Tuning a nanobody against a plasmid stabilization protein

The starting design is a 126-residue nanobody that sits across a strand and neighboring helices of its target, a plasmid stabilization protein from the Microgenomates group. Nothing here was made or assayed: all structures and binding outcomes are computed.

Target: MTYQIFYVESVLEDIQRLDNVTKKRLKKKIEIYIKNPLRYASKLISPSLGTYRWRIGNYRVVFDLKDKQVIILKIKHRREIYR

Starting nanobody: QVQLVESGGGLVQAGGSLRLSCAVSGRTVNTLSMGWFRQAPGKEREFVAGIFRNVDFSYVADSAKGRFTISRDNAKNSVYLQMDSLKPEDTALYYCAAAEPRLRINLSSPASFDYWGQGTQVTVSS

Modelled complex:
């Protein structure tokens, strides 16, 4: 059973601020990672940020996972994710 | 009152190309997330490609990756599906779909979409 991917509305604003090279890299990695989300993920210690994180270059993709659904919560530069 | 009208389908030999168009009326296309779905006889509608509202960020189904490209033209209030390297397996009725903004969206699910066109037939011969 494949994973479904959902993007919360605020993440579209995160994506809009990225340059084209970064958007392409994120798209390629997300297409790979969604096939086995936990293989590429780190579990976050602070659940207020989200449950899991993918690292893609200097960017972090924070998501929750439930019932084969990946819910993308934040896409931020590593220096911005705790702000 | 949102209406979607697909065009550009037809008969093409394997290896050929087609460009599908979806004209949007009743709304500015950039305010909607857009998708292309297809349905072969006896099968469920399946995701082909999608593009989020207001951002140039899109997905293409694995079966079409590297061959199909979705794009949005705000000036013509339209969305396109460029289909290259066509295969007989691509034969289907192709639908344009549009989704209102919502708290979270899955572009690959037909259930995410509020508006649908009537479809344009693509037939790929060997």
């Amino acid at each position: 059973m494949t994973y479904q991917i959902f993007y919360v509305e605020s993440v579209l604003e995160d994506i809009q601020r990225l340059d084209n090279v970064t958007k392409k890299r994120l798209k390629k990695k997300i297409e790979i990672y969604i096939k086995n989300p936990l293989r590429y993920a780190s579990k976050l210690i602070s659940p207020s940020l989200g449950t899991y994180r993918w690292r893609i270059g200097n960017y972090r993709v924070v998501f929750d996972l439930k019932d084969k659904q990946v819910i993308i919560l934040k896409i931020k530069h590593r220096r911005e994710i705790y702000r | 009152q949102v209406q979607l009208v697909e065009s550009g389908g037809g008969l093409v030999q394997a290896g050929g190309s087609l460009r599908l168009s979806c004209a949007v009326s009743g709304r500015t296309v950039n305010t909607l997330s857009m998708g292309w779905f297809r349905q072969a006889p006896g099968k469920e509608r399946e995701f082909v490609a999608g593009i989020f509202r207001n951002v140039d960020f899109s997905y293409v189904a694995d079966s079409a990756k590297g061959r199909f490209t979705i794009s949005r033209d705000n000036a013509k209030n339209s969305v396109y599906l460029q289909m290259d390297s066509l295969k007989p397996e691509d034969t289907a009725l192709y639908y344009c779909a549009a989704a209102e903004p919502r708290l979270r969206i899955n572009l690959s699910s037909p259930a995410s979409f509020d508006y649908w066109g009537q479809g344009t037939q693509v037939t790929v011969s060997s």

Numbering runs sequentially along each chain, not by an antibody scheme. The binder's CDR3 loop follows the target strand, pairing backbones at Tyr7 and Glu9. Its CDR2 loop covers target Tyr7 and the helices, while framework residues Asp62 and Lys65 form salt bridges to target Lys35 and Glu31.

Every substitution is in the binder, and each variant is compared with the reference, the best design up to that point.

Binder Ile105 pairs backbones with target Tyr7, and Asn106 rests on target Ile5 and Phe6. Does I105Y + N106R improve affinity?

Prediction: No, affinity drops sharply, and no reliable bound arrangement emerges. Two larger side chains may crowd the strand pairing, though either could be responsible.

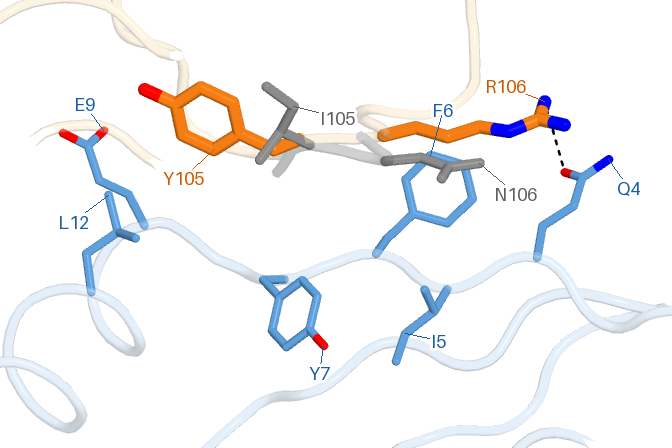
I105Y + N106R near target Ile5, Phe6 and Tyr7, with old side chains gray, new ones orange and target residues blue. Throughout, dashed lines are the polar contacts of just the one model drawn; the text follows the consensus of the predictions, so the two can differ.

Binder Asp56 grazes target Lys23, Tyr59 hydrogen-bonds to target Tyr7 and touches Glu31, and Ile105 pairs with the strand. How does D56L + Y59N + I105A stack up against the reference?

Prediction: Far behind it, with no dependable placement. Shrinking positions 59 and 105 plausibly removes support around target Tyr7.

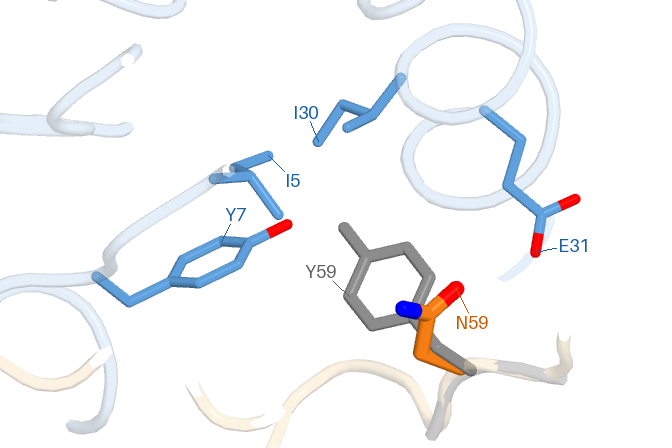
Y59N overlaid on the reference pose, with target Ile5, Tyr7, Ile30 and Glu31.

Binder Val55 leans against target Gln16. Is the effect of V55M on affinity positive, negative or null?

Prediction: Strongly negative. This substitution alone leaves the docking uncertain, suggesting that compact valine fits the helix surface better than flexible methionine.

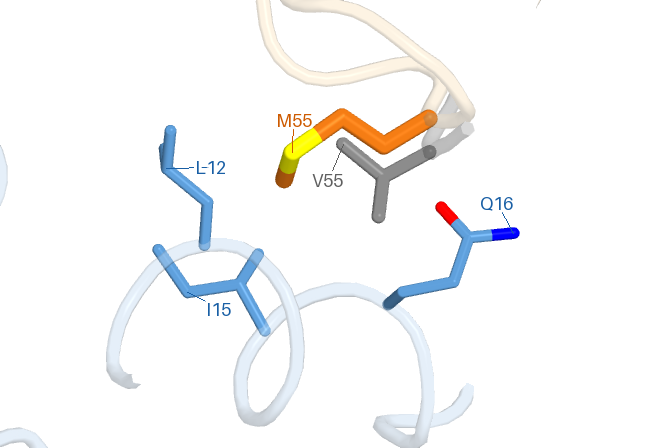
V55M beside target Leu12, Ile15 and Gln16.

Binder Leu103 makes a backbone hydrogen bond with target Glu9. True or false: L103Q weakens binding.

Prediction: False, binding strengthens. Gln103 keeps the same bond, so the contacts don't explain the gain; perhaps a polar side chain suits an exposed spot. This variant becomes the reference.

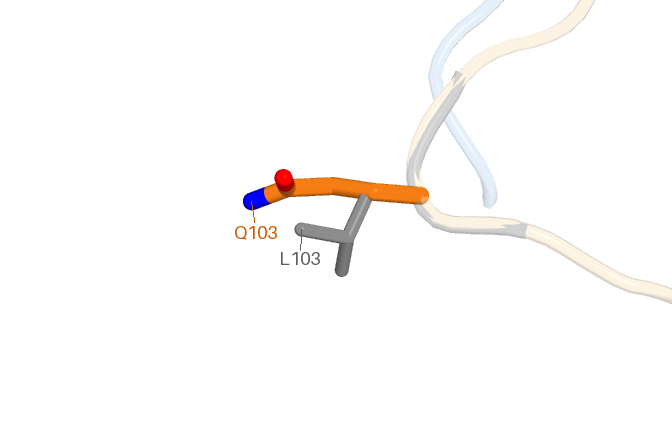
L103Q, with no target residue close enough to draw.

Binder Phe52 lies against target Tyr7 and Leu12, Arg104 against Phe6, Val8 and Ile71, and Asn106 against Ile5 and Phe6. Does F52T + R104K + N106G gain or lose affinity?

Prediction: It loses a great deal, and the complex is unresolved. All three side chains shrink, probably giving up packing in both loops.

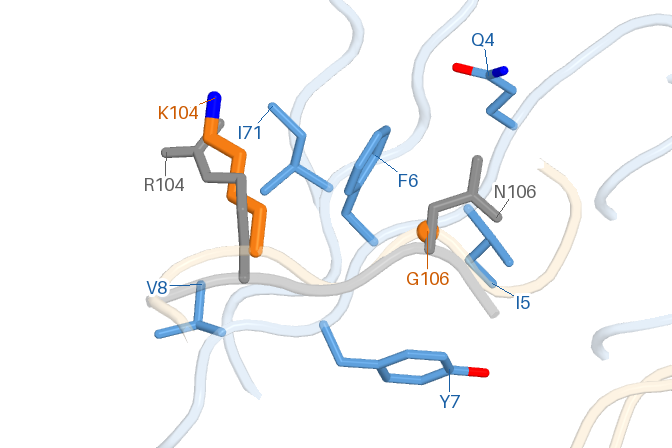
R104K and N106G with target Ile5, Phe6, Val8 and Ile71.

Binder Arg53 forms a salt bridge with target Glu9. In the reference, Val55 touches target Ile15 and Gln16, and Phe57 touches Tyr7, Ile15, Lys23 and Lys27. Is R53H + V55Q + F57W expected to enhance or reduce affinity?

Prediction: Reduce it. His53 offers Glu9 only a hydrogen bond, and Gln55 shifts to Leu12, bonding to its backbone. Trp57 hydrogen-bonds to Tyr7 and also reaches Leu26 and Ile30, while binder Arg104 loses Val8. The extra contacts may not repay the missing salt bridge.

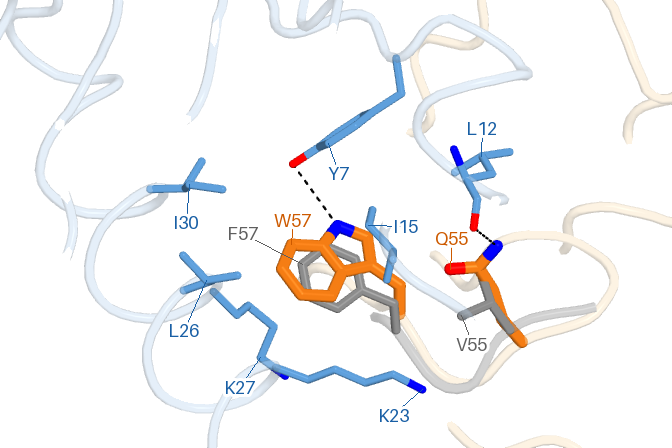
F57W and V55Q among target Tyr7, Leu12, Ile15, Leu26 and Ile30.

Binder Val55 sits on target Ile15 and Gln16, Ser58 bonds through its backbone to Lys27, and Asn106 meets Ile5 and Phe6. Does V55M + S58Y + N106I improve affinity?

Prediction: No, it falls steeply, without a trustworthy binding mode. V55M was already damaging alone, so little can be learned about the other two.

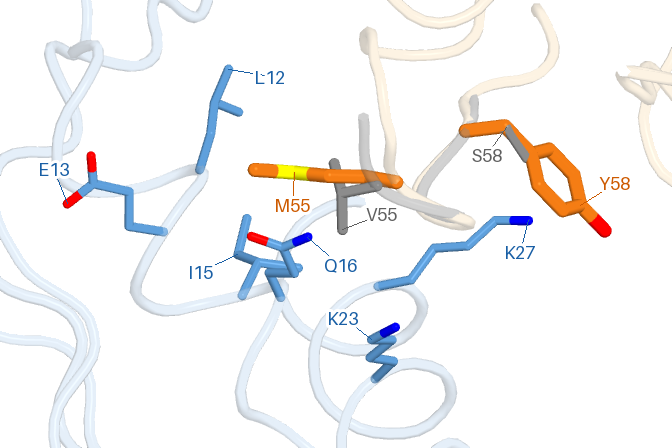
V55M and S58Y overlaid on the reference pose, near target Ile15, Gln16 and Lys27.

Binder Gln103 pairs with target Glu9, Arg104 covers Phe6, Val8 and Ile71, and Pro110 makes no lasting contact. How does Q103R + R104Y + P110E compare with the reference on binding?

Prediction: Behind it. Arg103 keeps the backbone bond, Tyr104 covers the same patch, and Glu110 stays clear of the target. The contacts don't account for the decline, though losing proline could loosen the loop.

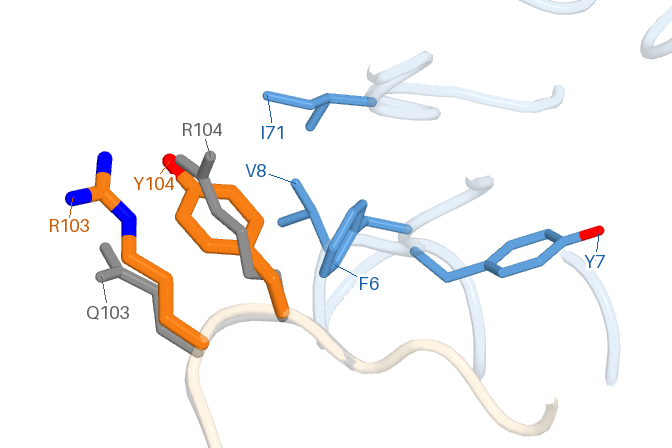
R104Y and Q103R with target Phe6, Tyr7, Val8 and Ile71.

Binder Phe52, Phe57 and Ile105 all meet target Tyr7, with the two rings also touching the helices. Is the effect of F52N + F57I + I105Y positive, negative or null?

Prediction: Heavily negative, with no clear docking. Removing both rings likely strips the hydrophobic center of the interface, and Tyr105 may contribute.

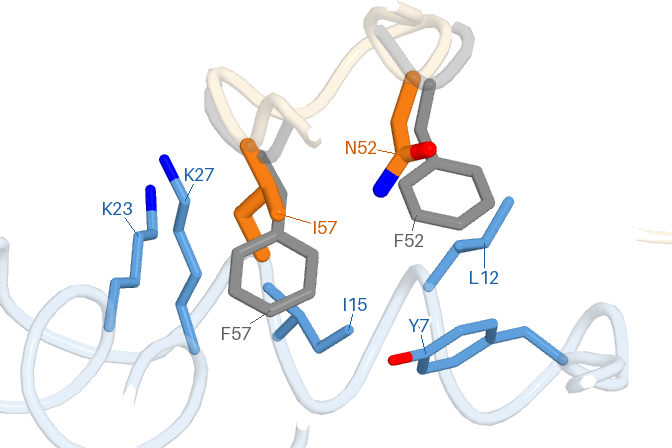
F57I and F52N overlaid on the reference pose, with target Tyr7, Leu12, Ile15 and Lys27.

Binder Tyr59 hydrogen-bonds to target Tyr7 and lies against it and Glu31, while Ser108 has no persistent partner. True or false: Y59F + S108A weakens binding.

Prediction: False, binding gets stronger. Phe59 gives up the hydrogen bond but adds target Lys27 and Ile30, and binder Phe57 trades Tyr7 for Leu26. Ala108 remains out of contact. The ring may settle better without its hydroxyl, although the two substitutions aren't separated. Both enter the reference.

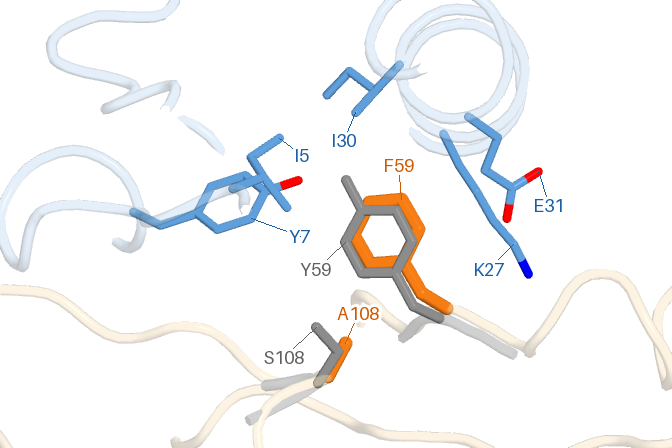
Y59F + S108A with target Tyr7, Lys27, Ile30 and Glu31.

Binder Phe59 now touches target Tyr7, Lys27, Ile30 and Glu31, and Arg104 still spans Phe6, Val8 and Ile71. Does F59N + R104D gain or lose affinity?

Prediction: It loses heavily, and its position on the target is uncertain. Short polar groups are probably poor covers for these largely nonpolar surfaces.

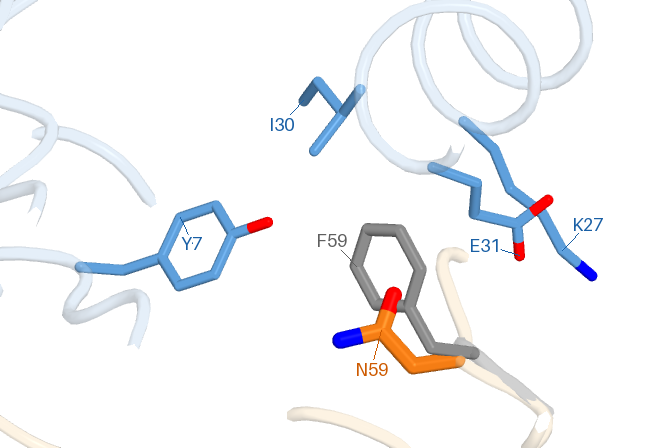
F59N overlaid on the reference pose, with target Tyr7, Lys27, Ile30 and Glu31.

Binder Arg53 bridges to target Glu9, Asn54 makes a backbone hydrogen bond to Gln16, and Phe113 has no regular target contact. Is R53K + N54G + F113Y expected to enhance or reduce affinity?

Prediction: Enhance it. Lys53 keeps the salt bridge and also lies against Leu12, Gly54 keeps the backbone bond, and Tyr113 stays off the target. Lysine's added packing or an easier turn at glycine could explain it. All three are carried forward.

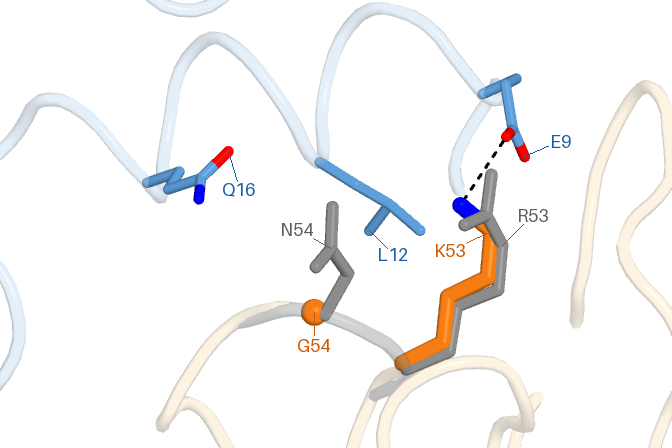
R53K and N54G beside target Glu9, Leu12 and Gln16.

Binder Pro101 and Arg102 only brush target Glu9, while Arg104 lies across Phe6, Val8 and Ile71. Does P101L + R102F + R104Q improve affinity?

Prediction: No, it drops sharply, and no convincing complex forms. Losing proline's rigidity and two positive charges may unsettle the loop beside the acidic Glu9.

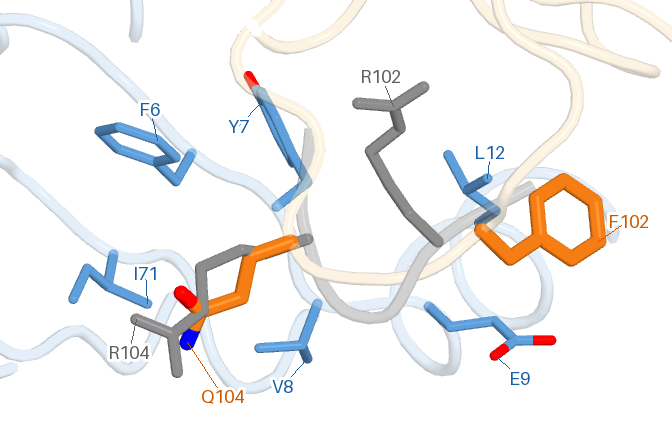
R104Q and R102F near target Phe6, Val8, Glu9 and Ile71.

Binder Phe52 rests on target Tyr7 and Leu12, and Arg102 skims Glu9. How does F52R + R102Y stack up against the reference?

Prediction: Far behind, with the binding mode in doubt. Placing a charge against a hydrophobic patch is a likely cost, though R102Y may share the blame.

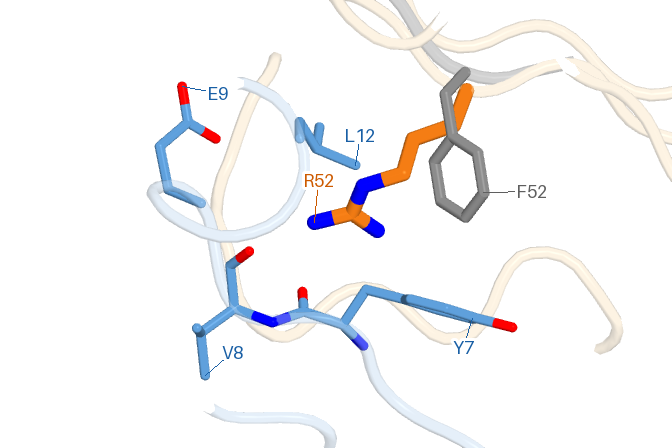
F52R overlaid on the reference pose, with target Tyr7, Val8, Glu9 and Leu12.

Binder Phe57 nestles among target Ile15, Lys23, Leu26 and Lys27, while Arg104 and Ile105 hold the strand. Is the effect of F57L + R104K + I105V positive, negative or null?

Prediction: Strongly negative, although the binder still docks. Leu57 loses Lys23 and Leu26, Lys104 loses Ile71, and binder Gly54 no longer bonds to Gln16. Val105 keeps its backbone bond with Tyr7. Even conservative trimming seems to leave these surfaces underfilled.

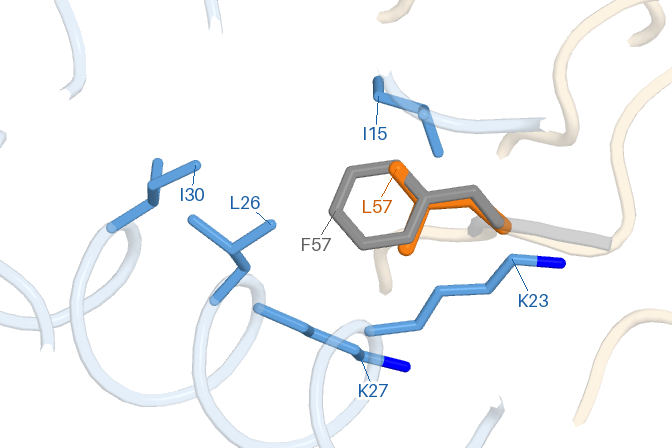
F57L among target Ile15, Lys23, Leu26, Lys27 and Ile30.

Binder Lys53 pairs with target Glu9 and touches Leu12, and Asp56 lightly meets Lys23. True or false: K53L + D56V weakens binding.

Prediction: True, and greatly, leaving no credible pose. Leucine cannot form the salt bridge, and valine removes a negative charge near Lys23; either could matter.

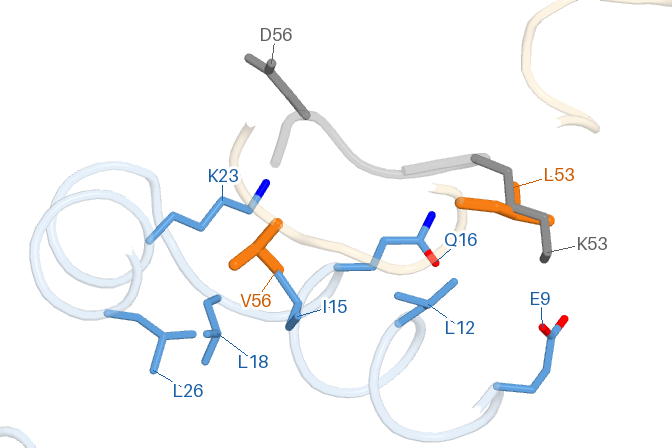
K53L + D56V overlaid on the reference pose, near target Glu9, Leu12 and Lys23.

Binder Phe52 contacts target Tyr7 and Leu12. Does F52I gain or lose affinity?

Prediction: It loses a great deal, and the docking becomes unreliable. Isoleucine is hydrophobic too, so this single substitution suggests that the ring's size and flat shape matter.

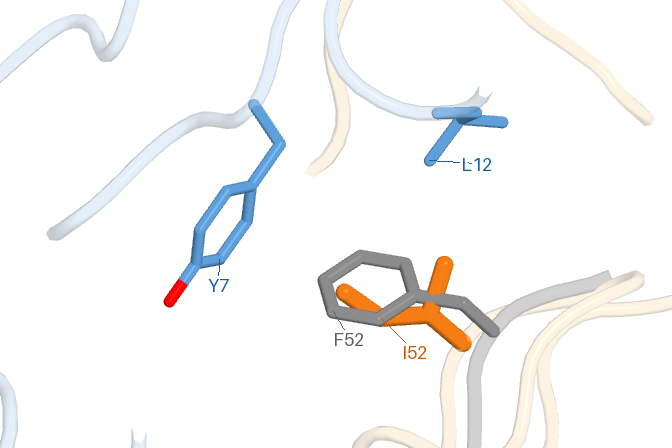
F52I beside target Tyr7 and Leu12.

The best design overall carries R53K + N54G + Y59F + L103Q + S108A + F113Y. It is predicted to bind far better than the start, with a confidently modelled interface.

Final nanobody: QVQLVESGGGLVQAGGSLRLSCAVSGRTVNTLSMGWFRQAPGKEREFVAGIFKGVDFSFVADSAKGRFTISRDNAKNSVYLQMDSLKPEDTALYYCAAAEPRQRINLASPASYDYWGQGTQVTVSS

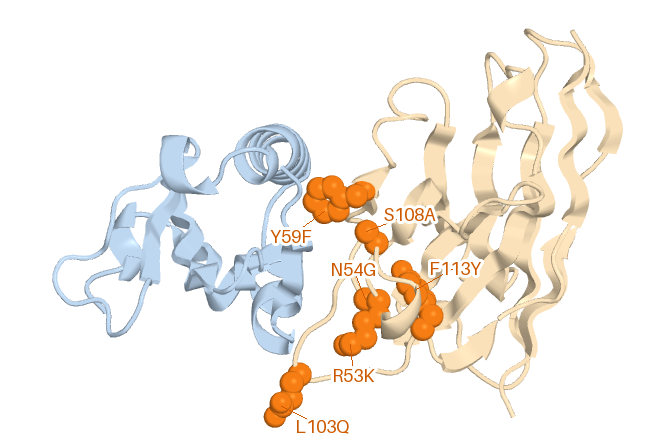
The final complex, with the target pale blue, the binder pale orange and side chains that differ from the start as orange spheres.

On the target's helical side, the predictions favor phenylalanines at binder positions 52, 57 and 59, covering target Tyr7, Leu12, Ile15, Leu26 and Ile30. The case is clearest at 52, where a substitution was tried alone. They also favor compact valine at 55 and a positive residue at 53 facing target Glu9. Backbone bonds from binder 54 and 58, and the salt bridges from Asp62 and Lys65, complete this side, though those framework residues were never varied.

Along the target strand, the predictions favor backbone pairing through binder 103 and 105, with glutamine over leucine at 103. Arg104 supplies the reach to span target Phe6, Val8 and Ile71, while Ile105 and Asn106 are best left alone, although these three were only changed in combinations. Avoid shrinking the aromatic rings, putting methionine at 55, dropping the charge at 53 or shortening 104. Extra contacts alone do not guarantee better predicted binding; the favored variants all keep both the strand pairing and the aromatic core.